# Substitutions in a minibinder against a YcfA-like protein

The target was a YcfA-like protein from Thermaceae.

Target sequence: MDGREELLARVRARVARCSWDEFLDLAEAYGFSLHVGKGSRRRLSHKSGLVVSVHEPHPRSKPVHPEAVKALLRAIERLEDET

Starting binder sequence: SGEEFREAFEDRLDEMAREAARSPAFRRRFYRVAEAMARRFLGPAAEEALRKYEEAERAELGPGELAAQLALFMMEIVDDSDEEDLREFYREYL

Here is the predicted structure of the unmutated complex.
Amino acid sequence: MDGREELLARVRARVARCSWDEFLDLAEAYGFSLHVGKGSRRRLSHKSGLVVSVHEPHPRSKPVHPEAVKALLRAIERLEDET
Amino acid sequence: SGEEFREAFEDRLDEMAREAARSPAFRRRFYRVAEAMARRFLGPAAEEALRKYEEAERAELGPGELAAQLALFMMEIVDDSDEEDLREFYREYL
């Protein structure tokens, strides 16, 4: 299992407790770029056309909202299915 | 709520961007939606903003990258614009 697949498995197992750093590490490993929006809003884009919206948690000790984590996981699943 | 609507708007833009990545005909439609949105919400600034995407196309970005950039452009307009105006635009174009 390569390093990004291991990270994917870890995040899948802990959707409710995904940290911002883990979320970004996973996104970067799958080719997403981060874009800063207003306030806490962030967006991840991929060259395939996928975009994922998320709020950066404040304080950063809080987990990423589980629905945003699920959205990133679905996006990665689409990428894997298309390749 | 207004927050829920903006999320739905962005979800729709993401759906359209994925289709635009795969279909040249749909990509032309998507670009026209972006043009309409820029002109509606940015007024005189619209043409300068749109010029960036013409330049990106000349730089030979892949169709998916162009689609994602158009979607991000429109999502920033969603962030900055009045909800009632966004709902009217959505009904007309999306």

Every structure and binding effect described here was predicted by computation, and none was measured.

## Mutant 1

Substituting Q to Y at position 69 gave a mutant that underperformed the starting design in silico. Q69, in the binder's fourth helix, had only grazed target H35. With tyrosine, no binding arrangement was predicted with confidence. The rigid ring may have been hard to accommodate, and the starting design remained the running best.

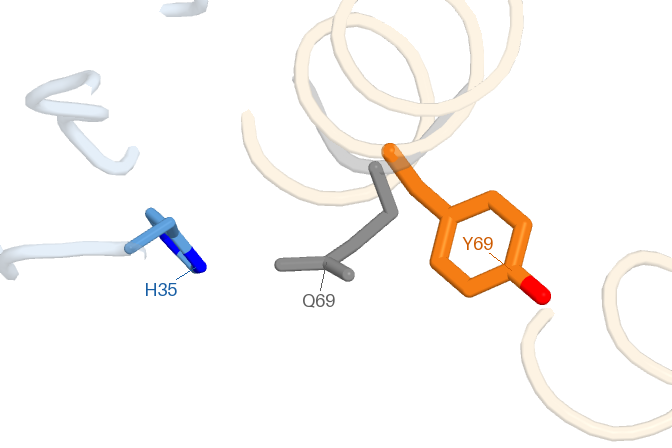
Q to Y at position 69 near target H35, with the old side chain gray, the new one orange and target residues blue. In every panel, a dashed line is a polar contact in that particular model; a bond that most other predictions lack is treated as absent in the text.

## Mutant 2

Together, G to A at position 64 and A to T at position 68 were expected to hurt binding. In the fourth helix, G64 had lain lightly against target H46 through G49, and A68 had rested on G49. The mutant could not be placed reliably. Both substitutions added bulk near the same stretch of target, but their effects could not be separated.

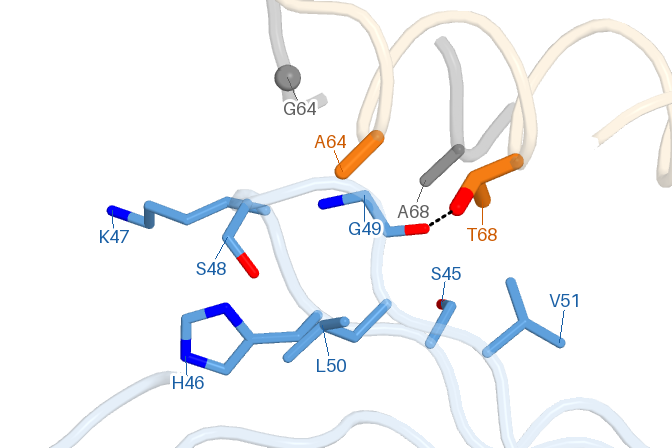
The substitutions at positions 64 and 68 beside target S45 through V51.

## Mutant 3

The substitution R to E at position 18 was inferior by the score. R18, in the first helix, had leaned on target L50 while sitting near the positive R78. Reversing the charge could have removed that repulsion, yet no reliable complex emerged. Arginine's long chain may have contributed more through packing than its charge cost.

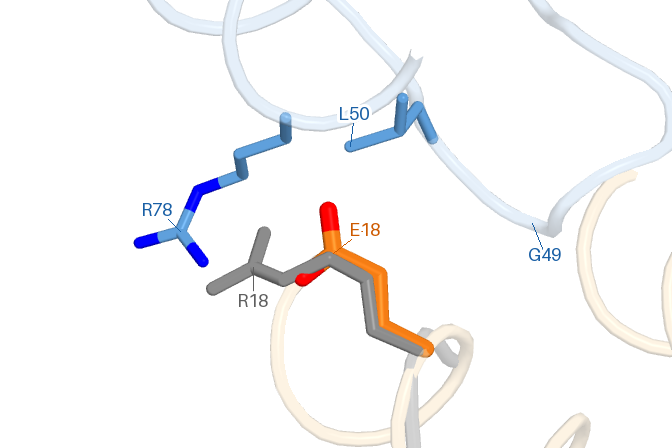
R to E at position 18, overlaid on the earlier complex near target L50 and R78.

## Mutant 4

With L to M at position 72, the binder underperformed in silico. L72, in the fourth helix, had nestled against H35, R43 and V51 on the target's strands. Methionine kept the hydrophobic character but left the docking uncertain, suggesting that leucine's branched shape mattered too.

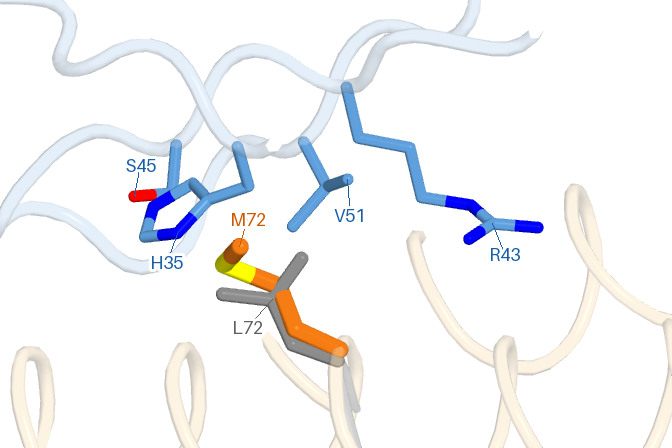
L to M at position 72, overlaid on the earlier complex among target H35, R43 and V51.

## Mutant 5

A mutant combining A to S at position 17 and F to A at position 26 outperformed the starting design by a wide margin in silico. A17, in the first helix, had merely brushed target G49, whereas the serine hydroxyl formed a hydrogen bond to its backbone. Position 26, in the second helix, made no lasting target contact with either side chain.

Elsewhere, binder R22 gained a salt bridge to target E82, and binder A68 eased away from G49. The new hydrogen bond was a plausible contributor, but neither substitution was tested alone. Both were carried forward in the new running best.

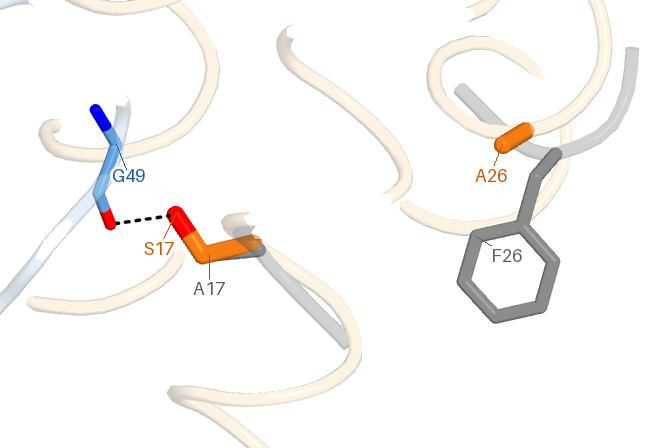
The substitutions at positions 17 and 26, shown with target G49.

## Mutant 6

Pairing G to A at position 64 with E to D at position 76 proved far inferior to the running best by the score. G64 had skimmed target H46 through G49, and E76, also in the fourth helix, had made marginal contact with R43. The mutant had no dependable placement. Either the added methyl group or the shortened acidic side chain could have been responsible.

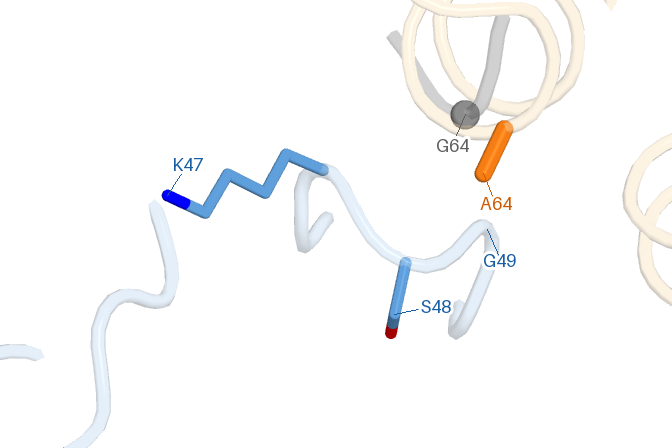
G to A at position 64 beside target K47, S48 and G49.

## Mutant 7

Changing G to E at position 64 was expected to hurt binding severely. Glutamate might have paired with nearby target K47, but the predicted complex became unreliable. Glycine's lack of a side chain probably allowed a close approach to the K47–S48 loop that a favorable charge could not replace.

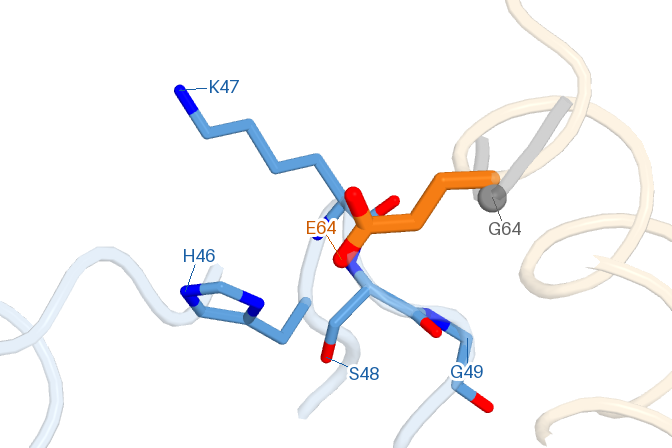
G to E at position 64, overlaid on the earlier complex beside target H46 through G49.

## Mutant 8

The mutant with A to P at position 68 underperformed badly in silico. A68 had sat loosely against target S45, H46, G49 and V51. The binder now docked differently, with P68 against target H65 and E67. Proline lacks the backbone NH used in helical hydrogen bonding and adds a ring, so distortion or crowding may have disfavored the original fit.

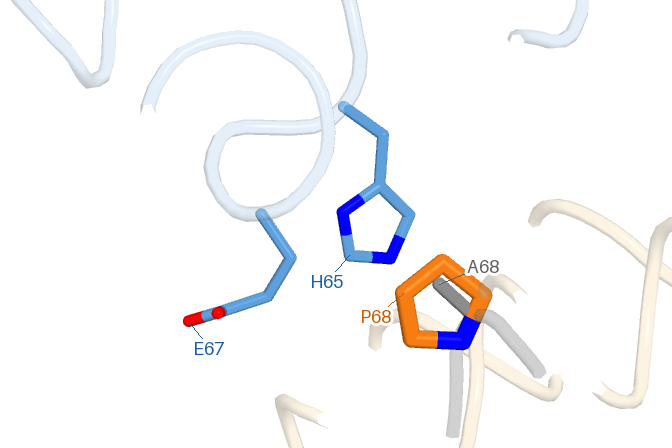
A to P at position 68, with the two binders overlaid beside target H65 and E67.

## Mutant 9

Substituting M to A at position 75 made the binder much inferior by the score. M75 had reached from the fourth helix to lie against target R43 and V51. With alanine, no convincing complex was found. A methyl group presumably could not cover the valine and the nonpolar stem of the arginine.

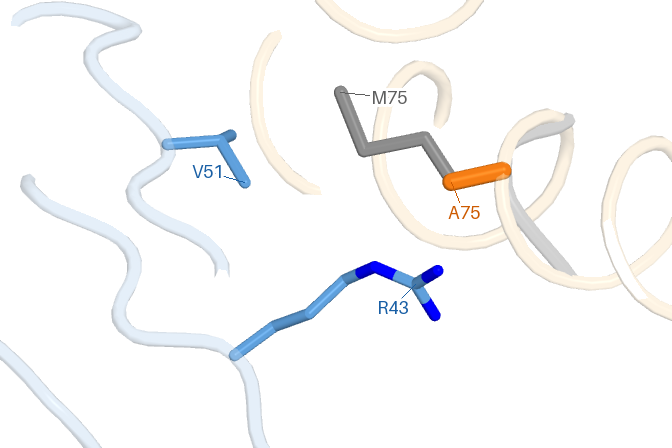
M to A at position 75, overlaid on the earlier complex near target R43 and V51.

## Mutant 10

In silico, L to D at position 72 greatly underperformed the running best. L72 had pressed against target H35 and R43, and aspartate left the binder without a well-defined position. Despite the arginine's positive charge, this site appeared to need nonpolar packing, with the earlier methionine result pointing to leucine's shape in particular.

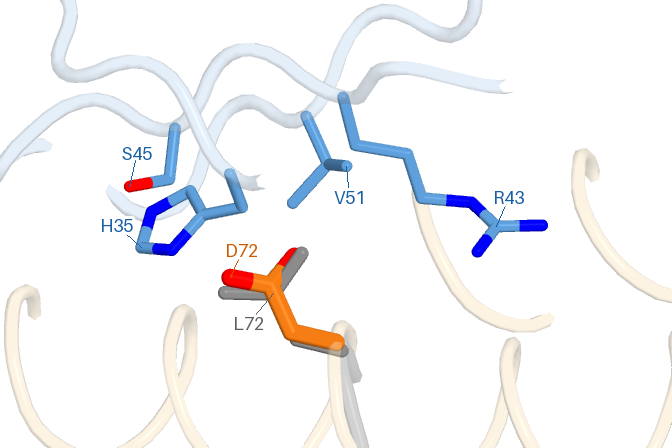
L to D at position 72, overlaid on the earlier complex among target H35, R43 and V51.

## Mutant 11

On its own, G to A at position 64 was expected to hurt binding greatly. The light contact with target H46 through G49 gave way to an uncertain docking. This substitution was therefore enough to account for the direction of mutants 2 and 6, leaving their other substitutions unjudged. Even a methyl group may have been too large here, or the backbone may have needed glycine's flexibility.

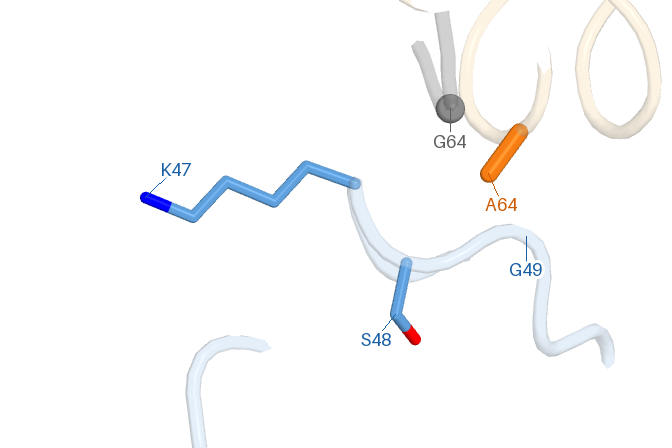
G to A at position 64, shown with target K47, S48 and G49.

## Mutant 12

The combination of A to S at position 21 and E to P at position 76 was inferior by the score. A21, in the first helix, had grazed target S48 and G49, while E76 had grazed R43. The binder settled in another orientation, with S21 just reaching target E67 and P76 against R41. Proline may have disturbed the fourth helix, although its role was not isolated.

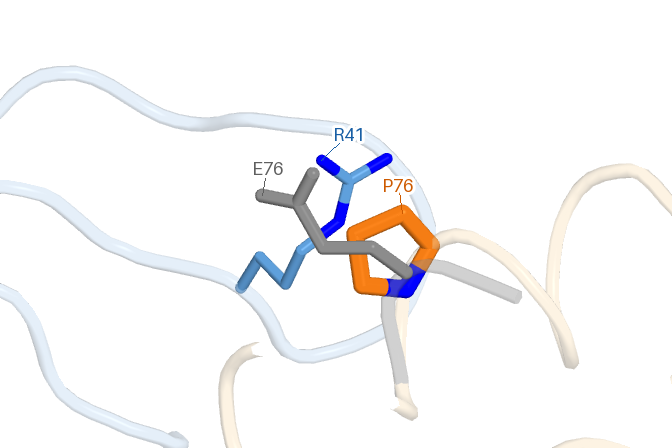
E to P at position 76, with the two binders overlaid beside target R41.

## Mutant 13

A binder carrying D to F at position 14 and G to S at position 64 underperformed heavily in silico. D14, in the first helix, had hydrogen-bonded to the backbone of target V51, and G64 had bordered the K47–S48 loop. The mutant could not be docked with confidence. Given the other results at position 64, serine was a likely cause, so little could be concluded about phenylalanine.

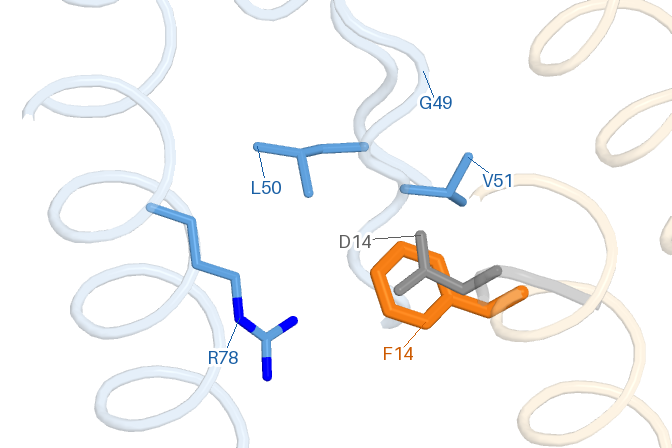
D to F at position 14 near target G49, L50, V51 and R78.

## Mutant 14

The change from M to I at position 75 was expected to hurt binding substantially. Methionine had covered target R43 and V51, but isoleucine yielded no trustworthy arrangement. Isoleucine is hydrophobic but shorter, and branches next to the backbone. Taken with the alanine result, this suggested a need for methionine's reach and flexibility.

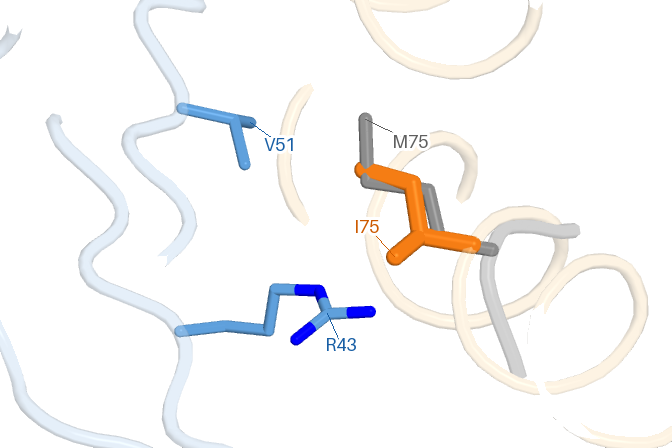
M to I at position 75 beside target R43 and V51.

## Mutant 15

The substitution E to D at position 10 was far superior by the score. E10, in the first helix, had formed a salt bridge with target R43 and a hydrogen bond with S53. D10 kept both, fitted closely against S53 and added a salt bridge to R41.

Binder E3 also gained a salt bridge to target R41 and a hydrogen bond to H55. Binder A68 returned to G49, while binder D80 lost its salt bridge to K38. The shorter side chain may have let the first helix sit more snugly on the strands. This mutant became the running best.

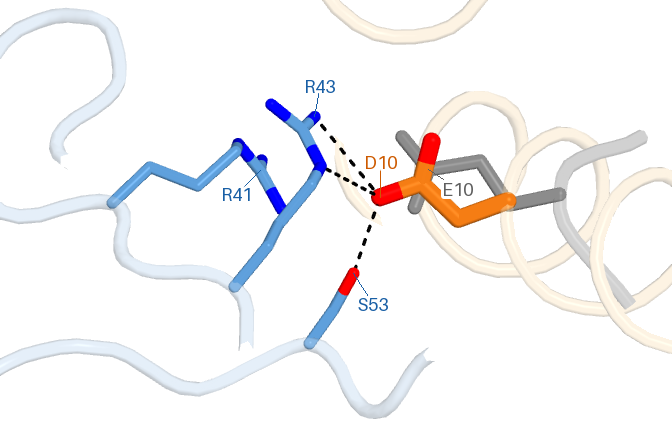
E to D at position 10 among target R41, R43 and S53.

## Mutant 16

With E to K at position 65, the mutant fell far short in silico, underperforming the running best. E65, in the fourth helix, had rested against target K47, with a hydrogen bond joining their backbones. No reliable complex remained. Lysine could in principle make the same backbone bond, so repulsion from K47 was the likelier explanation.

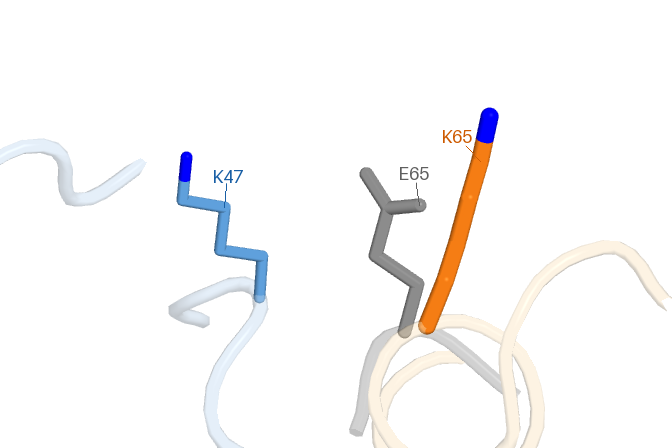
E to K at position 65, overlaid on the earlier complex beside target K47.

## Mutant 17

Substituting A to V at position 68 was expected to hurt binding considerably. A68 had fitted against target G49, but V68 lay against target H65 and E67 in a different docking arrangement. Valine and proline had thus displaced the binder alike, consistent with a space too tight for much more than alanine.

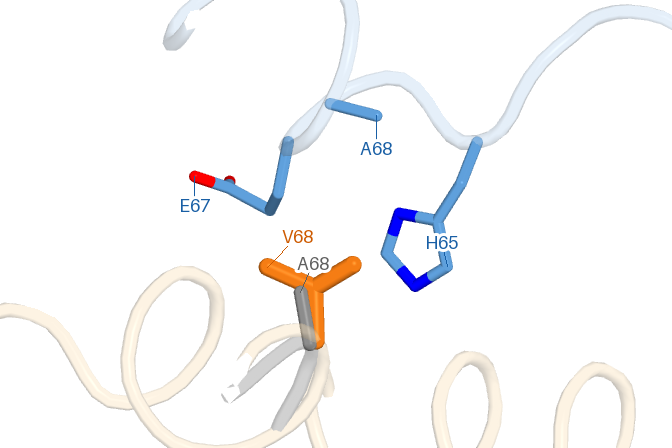
A to V at position 68, with the two binders overlaid beside target H65, E67 and A68.

## Mutant 18

The mutant with A to L at position 71 was greatly inferior by the score. A71, in the fourth helix, had scarcely reached target V51, whereas leucine packed against it. Binder L72, D79 and D80 also gained packing against target V51, R41 and K38, respectively.

However, binder E3 lost its bonds to R41 and H55, and binder D10 lost its hydrogen bond to S53. The extra bulk apparently improved local packing at the expense of the first helix's polar contacts.

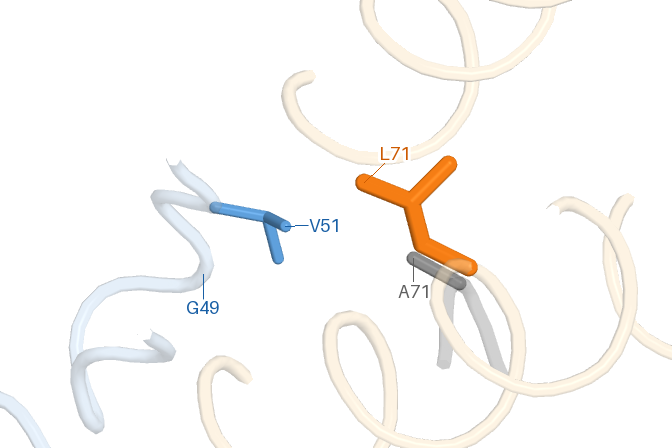
A to L at position 71 beside target G49 and V51.

## Mutant 19

The binder with D to A at position 14 outperformed the running best in silico. D14 had both packed against target V51 and hydrogen-bonded to its backbone, and alanine kept only the packing. The salt bridge from binder D10 to R41 and the packing of binder A68 on G49 were also lost.

These contacts did not explain the gain. Alanine favors helices more than aspartate does and avoids placing a charge against valine, either of which may have helped. The substitution was kept.

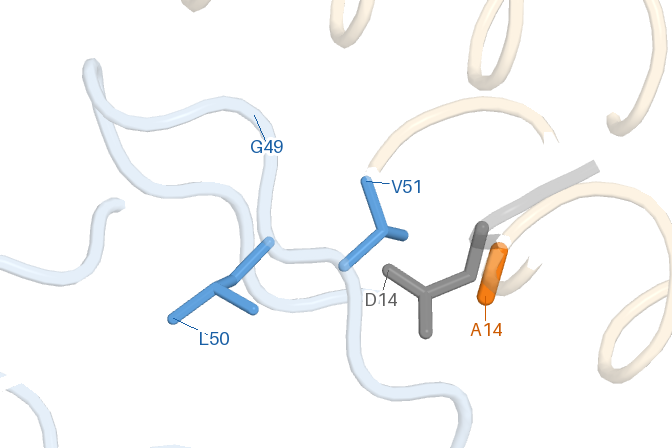
D to A at position 14 beside target G49, L50 and V51.

## The resulting design

Mutant 19 was the best overall, far superior to the starting design by the score, with a confidently predicted interface. It carried E to D at position 10, D to A at position 14, A to S at position 17 and F to A at position 26.

Final binder sequence: SGEEFREAFDDRLAEMSREAARSPAARRRFYRVAEAMARRFLGPAAEEALRKYEEAERAELGPGELAAQLALFMMEIVDDSDEEDLREFYREYL

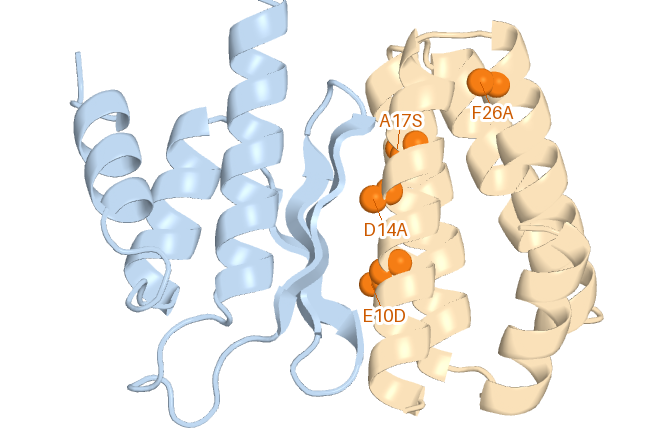
The whole final complex, with the target pale blue, the binder pale orange and side chains that differ from the start as orange spheres.

## What the predictions favored

The predictions favored a binder that laid its first and fourth helices against the target's strands and met their basic residues with acidic side chains. Binder E3 paired with target R41 and H55, the short D10 with R43 and S53, and D79 with R41, R43 and the backbone of K38. Binder E65 lay against K47, where a positive charge was disfavored.

Packing appeared to depend on shape as well as hydrophobicity. Leucine was preferred at position 72 against target H35 and R43, and the long, flexible methionine at position 75 against R43 and V51. Arginine at position 18 covered L50 and was preferred to glutamate despite the nearby R78.

Small side chains suited the surface from target K47 to V51: glycine at binder position 64 and alanine at positions 14, 68 and 71. Serine at position 17 bonded to the G49 backbone, although its benefit was seen only alongside alanine at position 26. The predictions argued against added bulk at positions 64, 68 and 71, proline in the fourth helix, and new local packing that cost the first helix its polar contacts.